A helical minibinder against an XRE family transcriptional regulator from Kurthia

The target is an XRE family transcriptional regulator from Kurthia, a family of DNA-binding proteins, and the sequence used here may be one domain of it. The site poses a mixed chemical problem. Its center is greasy and partly aromatic, with V70, V99, W100 and L116 of the target offering surface that nonpolar side chains can cover. Set among them are polar and charged groups: N69 and T65, acidic E12 and E20, basic K13 and K102. A binder has to bury the greasy part without leaving the polar part unsatisfied.

Target sequence: MNREEIIQIVSEKIKLIRTENSYTQDQMADIVGISKKTLVQIEKQRIACGWNVAVTICALFRDSTILQNVMGGDPLEVIELTAHDCITRPMKTTPNTNVWWKTLEETTAYRLQQNLLSHHYRIVDTEGFRIFTSFDEPLTRDHYAKIQ

The starting binder is a bundle of helices. Helix 1 supplies I9, V13, L16, K17 and N20, and helix 3 supplies F55, Q59, V62, Y63 and I66. K23, in the loop after helix 1, reaches the target's E12.

Starting binder sequence: SEELIEELIEKVVEILKIMNKDKDDNAKLYNQFAEYLLKLVKLLISMDELQEAKFFLLQAEVYIEISDKITPKIIEKYKEVKKEYEQKVKESQ

Structure prediction before any mutation:
């Protein structure tokens, strides 16, 4: 999933995200930092949102069920990976979101997984920590091999 | 059983992928998605997997609330499953 795809996804779902939160168009426009006219045009699919708007939506609405279901869980992880080759800081996974992850390989210590919706990869340990994630499959597989 | 859970999750993900590509709110897809979510919740309640059951129940609630095209049959099923979940939670306290 790349920047252009994220812009398209957010543009198509922004109305549902607003409705999920019971915001008016005036309220949503103010929250996002755009004009009401611009928001209306995005919601009618006449224009796409900008990248800065897409990032703002992912940050301020990270807990949105609609947004999580298009991104495969954590929208901030997905947008971070458009800027960085990988993320290596350990982070505790949310067990409920594990439904969005397919295990590709498993050892006694680690699982190599791919997201069913965003298609990015991660490595999780037996304690439930994501210790590595990337959109780059060869990079992730090389790391997976090294940490065994 | 774990196999039945995995089959229901695969079905939920399949429908969700189709919904994510659809630019319009497709009433048939939203009703089908809610139906399979509620089947999954009911199974998870029966297995005492209450945290997972809550996660999928809240998902069903969101899609029922944002769509004006959910059938009364699905809404009644949701209310039944929510009541069953709440009773199970109370019994576990």
């Amino acid at each position: 999933m790349n920047r252009e795809e994220i812009i398209q996804i957010v543009s198509e779902k922004i109305k549902l995200i607003r409705t999920e939160n019971s915001y008016t168009q005036d309220q949503m426009a103010d929250i996002v930092g755009i004009s009401k006219k611009t928001l209306v045009q995005i919601e009618k699919q006449r224009i796409a949102c900008g990248w800065n708007v897409a990032v703002t939506i992912c940050a301020l609405f990270r807990d949105s069920t609609i947004l999580q279901n298009v991104m495969g869980g954590d929208p901030l992880e997905v947008i971070e990976l458009t800027a960085h080759d990988c993320i290596t800081r350990p982070m505790k996974t949310t067990p409920n979101t594990n439904v969005w992850w397919k295990t590709l390989e498993e050892t006694t210590a680690y699982r190599l997984q791919q997201n069913l919706l965003s298609h990015h990869y991660r490595i999780v340990d037996t304690e439930g920590f994501r210790i590595f994630t990337s959109f780059d499959e060869p990079l992730t597989r090389d790391h997976y091999a090294k940490i065994q | 059983s774990e196999e039945l859970i995995e089959e229901l999750i695969e079905k939920v993900v399949e429908i969700l992928k189709i919904m994510n590509k659809d630019k319009d709110d497709n009433a048939k897809l939203y009703n089908q998605f809610a139906e399979y979510l509620l089947k999954l919740v009911k199974l998870l309640i029966s297995m005492d997997e209450l945290q997972e059951a809550k996660f999928f129940l809240l998902q069903a609630e969101v899609y029922i609330e944002i769509s004006d095209k959910i059938t009364p049959k699905i809404i009644e099923k949701y209310k039944e499953v929510k009541k069953e979940y709440e009773q199970k939670v109370k019994e576990s306290q």

Every structure and every binding effect below comes from computation; none was measured in a laboratory. Each variant is compared with the template, meaning the best design so far, and its edits join the template only if it is predicted to bind better.

1. It is Q to M at position 59 whose predicted consequences for binding are reported here: binding holds. In the template, Q59 on helix 3 lies against the target's T65 and hydrogen-bonds to N69. M59 gives up that hydrogen bond but covers T65, N69 and W100. A plausible reading is that added nonpolar contact, some of it with the tryptophan, offsets the lost polar one. The template is unchanged.

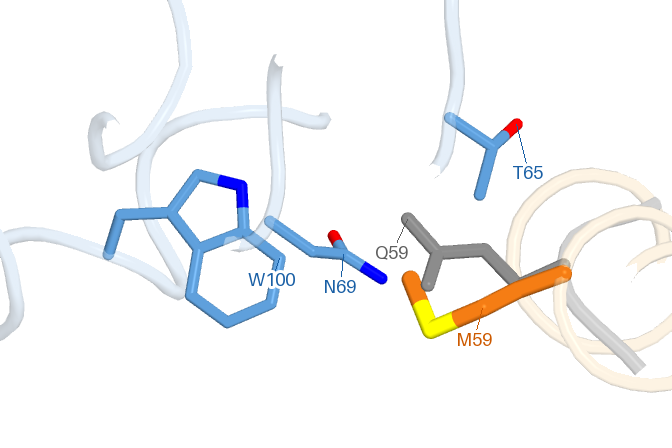
Q59M, with the old side chain in gray, the new one in orange and the target's T65, N69 and W100 in blue. Each close-up shows one of several predicted models, with close polar atoms joined by dashes; only those that persist from model to model count as bonds in the text.

2. Shown here is the binder carrying F to L at position 33 and F to M at position 55, which is predicted to underperform the template by a wide margin. F33, on helix 2, only grazes the target's N69, while F55, on helix 3, rests on N96. The variant yields no reliable placement on the target, so there are no new contacts to read. Both edits replace an aromatic ring with a flexible nonpolar chain, and losing either ring, or both, may be the cause. Neither edit is kept.

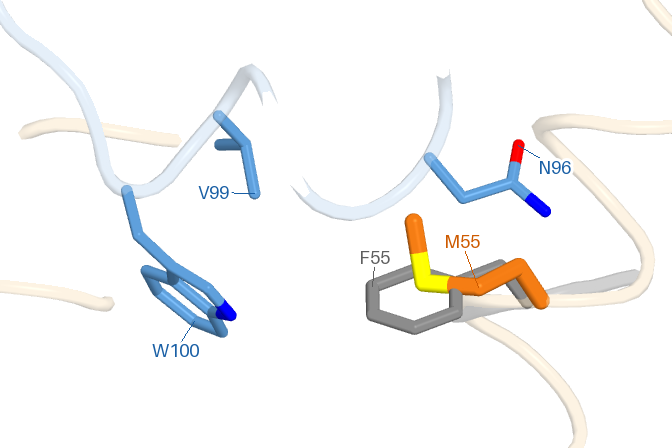
F55M, laid onto the earlier design's pose, near the target's N96, V99 and W100.

3. For binding to the target, the pair I to L at position 9 and M to I at position 19 is predicted to be inconsequential. Both residues are on helix 1. L9 covers the target's V99 just as I9 did, which fits a swap between two nonpolar side chains of equal size. At position 19, M only skims the target's K13, whereas I19 hydrogen-bonds to it through its own backbone. The template stays as it was.

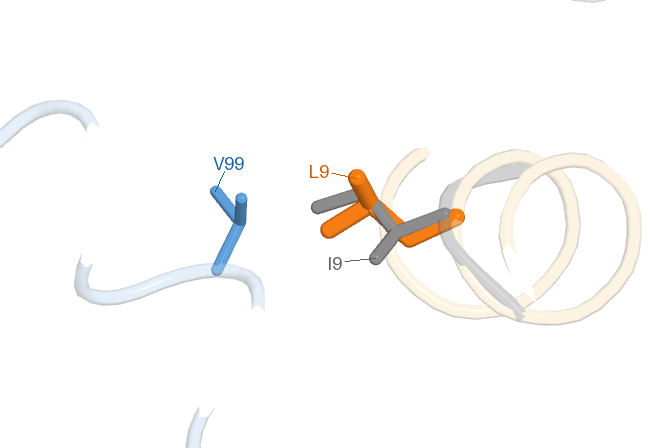
I9L beside the target's V99.

4. E to R at position 65 with S to N at position 92, on the target: probable improvement, and a plain one. E65, on helix 3, has no lasting contact with the target; the side chain of R65 hydrogen-bonds to the backbone of the target's E20. Trading a negative charge for a positive one near an acidic residue is a reasonable explanation. Position 92, on helix 4, touches nothing before or after, but the edits were not separated. Elsewhere, L16 now also reaches the target's L117, and K17 exchanges its packing on L116 for a side-chain hydrogen bond to that residue's backbone. Both edits enter the template.

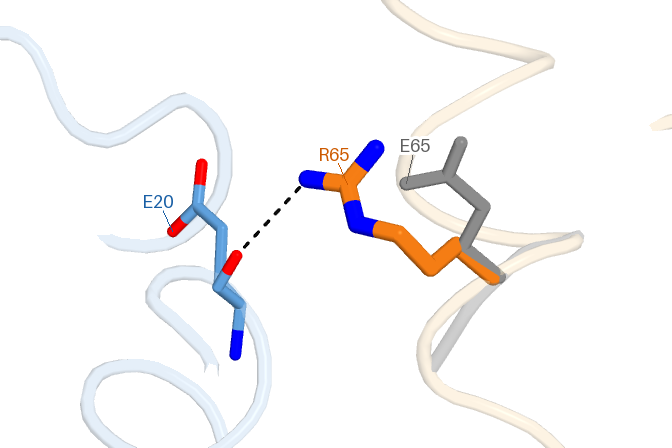
E65R beside the target's E20.

5. Predicted binding verdict, N to F at position 20 in the binder: much worsened. N20, near the end of helix 1, uses its side chain to hydrogen-bond to the backbone of the target's N69 while resting on V70. F20 still covers V70 and adds the target's I9, but the hydrogen bond is gone. The likely lesson is that extra greasy contact does not pay for a backbone group left without its partner. N20 stays.

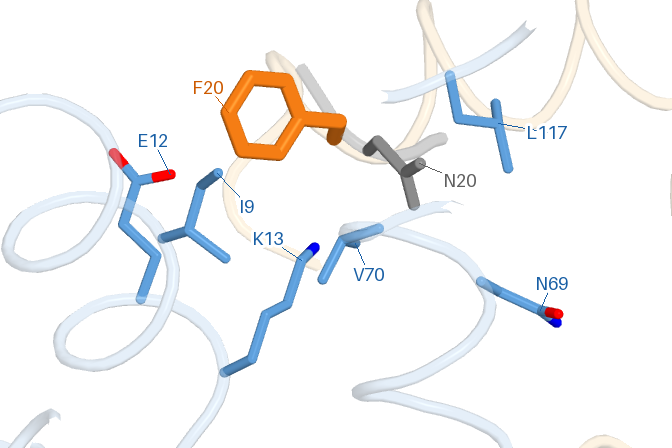
N20F among the target's I9, E12, K13, N69, V70 and L117.

6. Note re D to L at position 22 and Y to R at position 30: together they are predicted to weaken affinity for the target severely. D22, in the loop after helix 1, lies at the fringe of contact with the target's K13, and Y30, on helix 2, just reaches L16 of the target. The modelled variant does not settle into a dependable pose. Losing a negative charge near a lysine could hurt, as could placing a charged arginine near a leucine, but the pair cannot be untangled. The template keeps D22 and Y30.

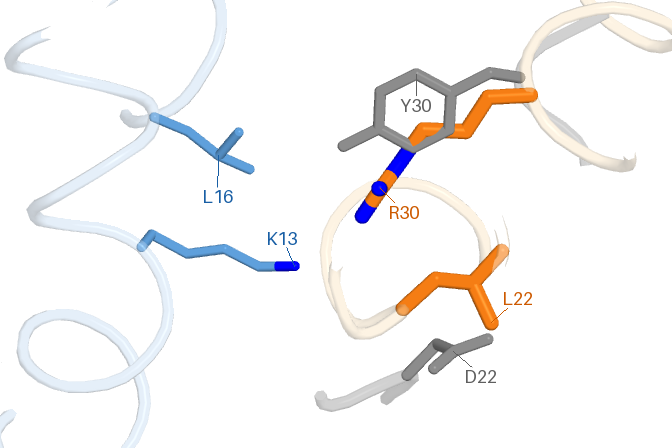
D22L and Y30R, laid onto the earlier design's pose, near the target's K13 and L16.

7. It is E to L at position 6 whose consequences for binding are predicted here: binding holds. This residue is on helix 1, and neither the glutamate nor the leucine makes a lasting contact with the target. With nothing at the interface gained or lost, an even result is unsurprising. The edit is not carried forward.

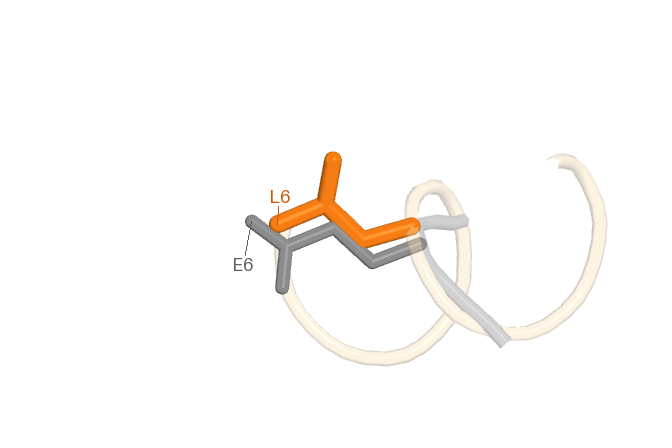
E6L, with no target residue close enough to be drawn.

8. Shown here is the binder carrying K to H at position 23 and Y to T at position 63, which is predicted to underperform the template. In the loop, K23 makes a backbone hydrogen bond to the target's Q45; H23 instead hydrogen-bonds to E12 and rests on it. On helix 3, Y63 covers the target's I66 and hydrogen-bonds to N69, and T63 does neither. The binder's own I66 also loses its contact with the target's I66. The smaller threonine probably cannot fill the tyrosine's role, though the histidine may share the blame. Neither edit is kept.

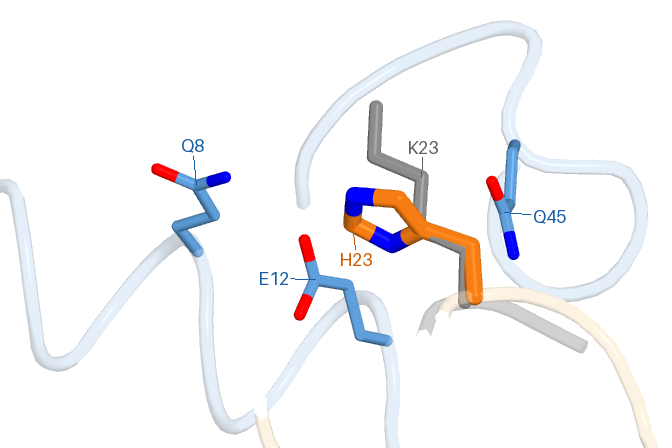
K23H near the target's Q8, E12 and Q45.

9. For binding to the target, Y to D at position 63 is predicted to be very harmful. This edit stands alone, so the loss belongs to position 63. D63 has no lasting contact, and both the packing on the target's I66 and the hydrogen bond to N69 disappear. Contacts fade elsewhere too: L16 with L117, K17 with the backbone of L116, and the binder's I66 with the target's I66. A small, charged side chain is likely a poor replacement for an aromatic ring beside an isoleucine. Y63 stays.

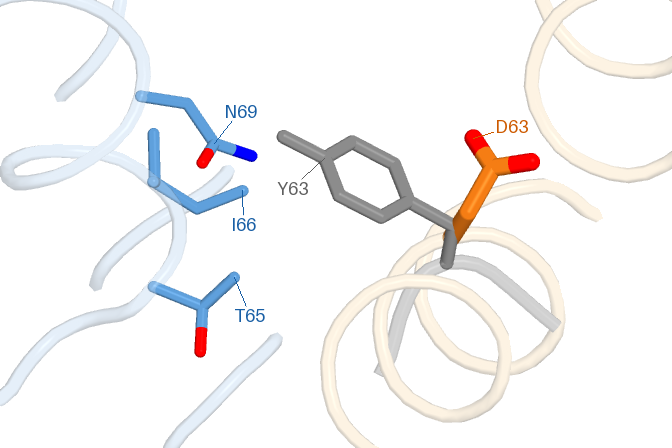
Y63D near the target's T65, I66 and N69.

10. M to D at position 19, on the target: probable impairment, and a large one. In the template, M19 on helix 1 hydrogen-bonds to the target's K13 through its backbone, not its side chain. The variant gives no trustworthy pose, so the contacts cannot explain the loss. The change from a nonpolar to a charged side chain is the obvious suspect; having a lysine nearby evidently does not rescue it in the prediction. M19 stays.

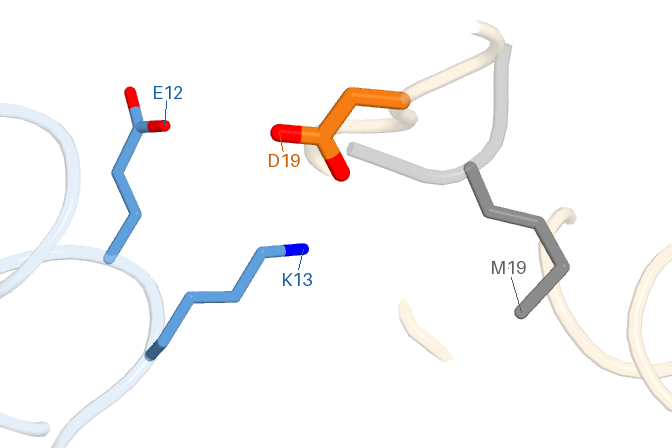
M19D, laid onto the earlier design's pose, near the target's E12 and K13.

11. Predicted binding verdict, L to Q at position 16 and D to W at position 22 in the binder: much worsened. L16, on helix 1, is in contact with the target's N69, W100 and L117, while D22 has only a marginal contact with K13. No firm pose emerges for the variant. Putting a polar side chain against a tryptophan and a leucine is a likely source of trouble, but the bulky, uncharged tryptophan at position 22 could also contribute. The template is unchanged.

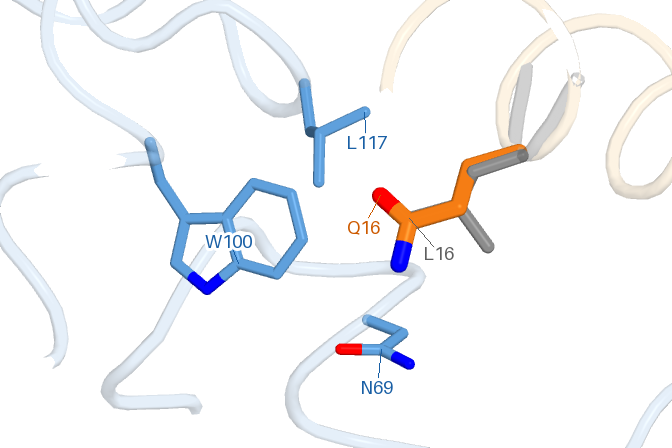
L16Q, laid onto the earlier design's pose, near the target's N69, W100 and L117.

12. Note re Y to I at position 30: it is predicted to leave affinity for the target as is. Y30, on helix 2, has only a slight contact with the target's L16, and I30 has no lasting one. So little rests on this contact that losing it probably costs little. The result suggests that neither the ring nor the hydroxyl is needed here. The template keeps Y30.

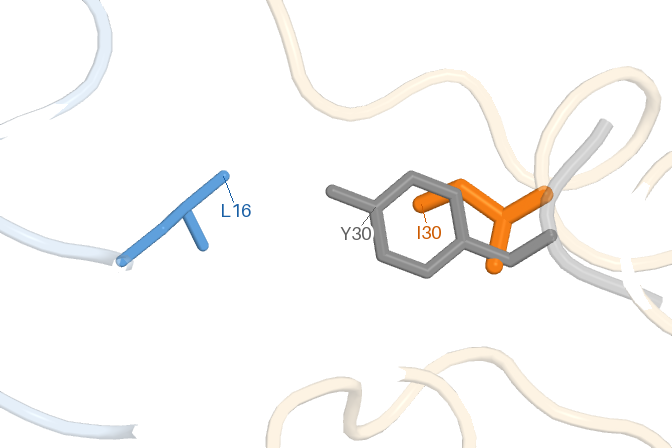
Y30I near the target's L16.

13. It is the pair L to Y at position 16 and F to L at position 55 whose predicted consequences for binding are reported here: binding worsens greatly. L16 covers N69, W100 and L117 of the target, and F55, on helix 3, covers N96 and W100. The variant has no pose solid enough to interpret. Tyrosine may be too large for the leucine's place, and leucine lacks the ring that F55 sets against the tryptophan; either could be responsible. Both original residues stay.

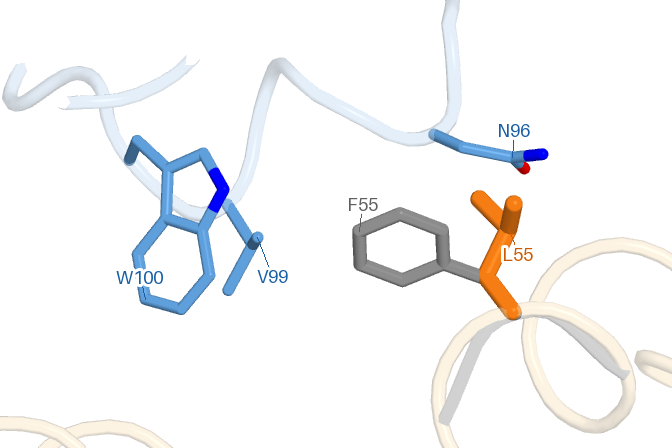
F55L, laid onto the earlier design's pose, near the target's N96, V99 and W100.

14. Shown here is the binder carrying N to G at position 20 and R to H at position 65, which is predicted to underperform the template by a wide margin. G20 has no side chain with which to hydrogen-bond to the backbone of N69, and it only brushes the target's E12, K13 and V70. H65 remains engaged, with hydrogen bonds to the backbone of T19 and to S22 and packing on E20. The contacts therefore point toward position 20 as the weak spot, but the edits were not tested apart. Neither is kept.

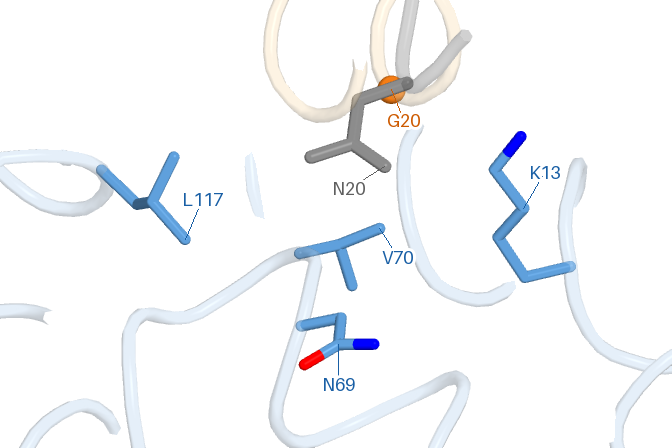
N20G near the target's K13, N69, V70 and L117.

15. For binding to the target, L to S at position 16 is predicted to be very harmful. Here the position is tested alone. S16 makes only fleeting contact with the target's N69 and W100 and loses L117 entirely. Serine is small and polar, so it probably leaves greasy target surface uncovered. L16 stays.

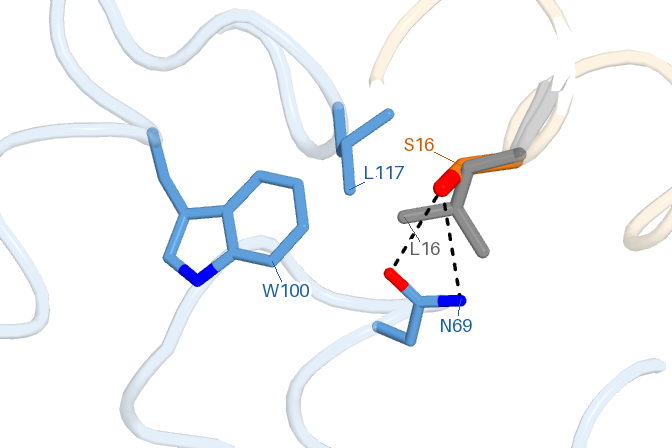
L16S near the target's N69, W100 and L117.

16. V to A at position 13, on the target: probable improvement, again a plain one. A13, on helix 1, still rests on the target's W100 and L116, as V13 did. Around it, E10 forms a salt bridge with K102 and packs on L116, and V12 reaches W100, while Q59 loses its packing on T65. The smaller side chain may let its neighbors on helix 1 engage more fully. The edit enters the template.

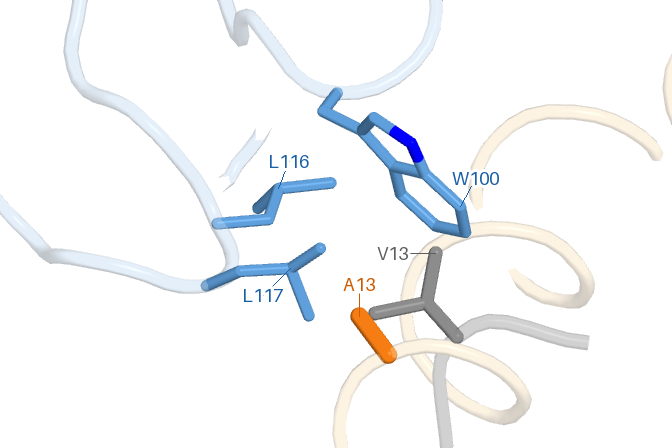
V13A near the target's W100, L116 and L117.

17. Predicted binding verdict, I to V at position 5 and L to K at position 58 in the binder: improved, plainly. Position 5 is on helix 1 and position 58 on helix 3, and neither has a lasting contact with the target before or after the edits. The contacts do not explain the gain, and the two edits were not separated. Both enter the template.

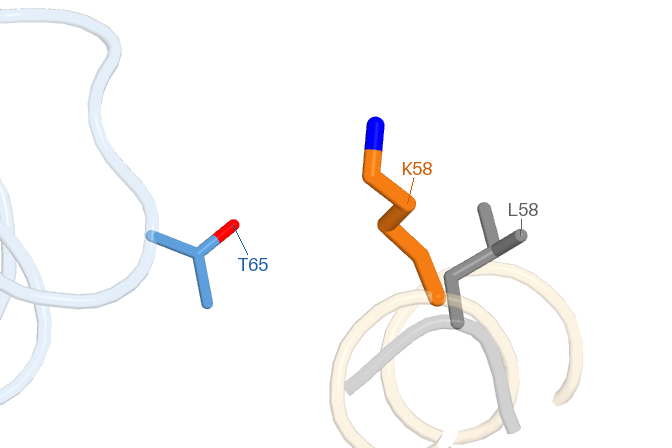
L58K near the target's T65.

This last template is the best design overall, and it is predicted to bind far better than the starting binder. It carries I5V, V13A, L58K, E65R and S92N.

Final binder sequence: SEELVEELIEKVAEILKIMNKDKDDNAKLYNQFAEYLLKLVKLLISMDELQEAKFFLKQAEVYIRISDKITPKIIEKYKEVKKEYEQKVKENQ

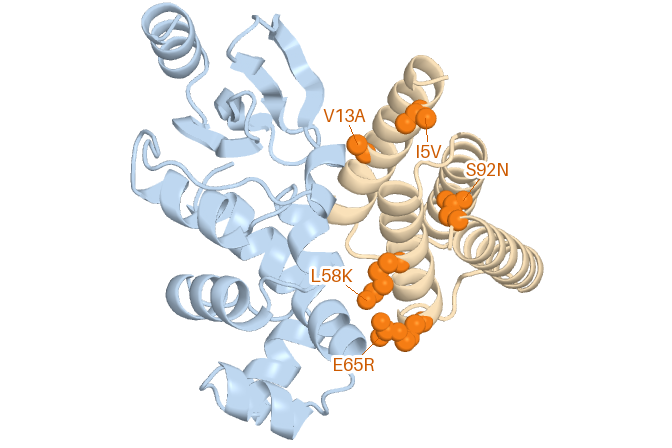
The whole final complex, with the target in pale blue, the binder in pale orange and the side chains that differ from the start as orange spheres.

What this target wants, as far as the predictions go, is a nonpolar core edged with well-placed polar contacts. Helix 1 carries much of the core. Position 16 favors leucine against W100, N69 and L117: serine alone does great damage, and glutamine and tyrosine appear only in failing pairs. Position 13 favors alanine over valine. Position 9 accepts isoleucine or leucine.

Position 20 favors asparagine, whose side chain satisfies the backbone of N69. Phenylalanine fails there alone, and glycine fails alongside a second edit. On helix 3, position 63 favors tyrosine, which both covers I66 and hydrogen-bonds to N69. Aspartate fails there alone, and threonine fares poorly in a pair. Phenylalanine at position 55 looks valuable against N96, V99 and W100, but its replacements were tried only in company.

At the charged edge, arginine at position 65 suits the area around E20, though its gain arrived together with S92N. In the final model, E10 pairs with K102 and D25 with K13, so acidic side chains look well suited to those lysines.

Some positions are forgiving: 59 takes glutamine or methionine, and 30 takes tyrosine or isoleucine. The predictions advise against small or polar replacements at position 16, aspartate at position 19 or 63, and trading the hydrogen bond of N20 for greasy bulk. They also leave a caution: the gain from I5V and L58K came without any contact to account for it, so contacts alone do not tell the whole story.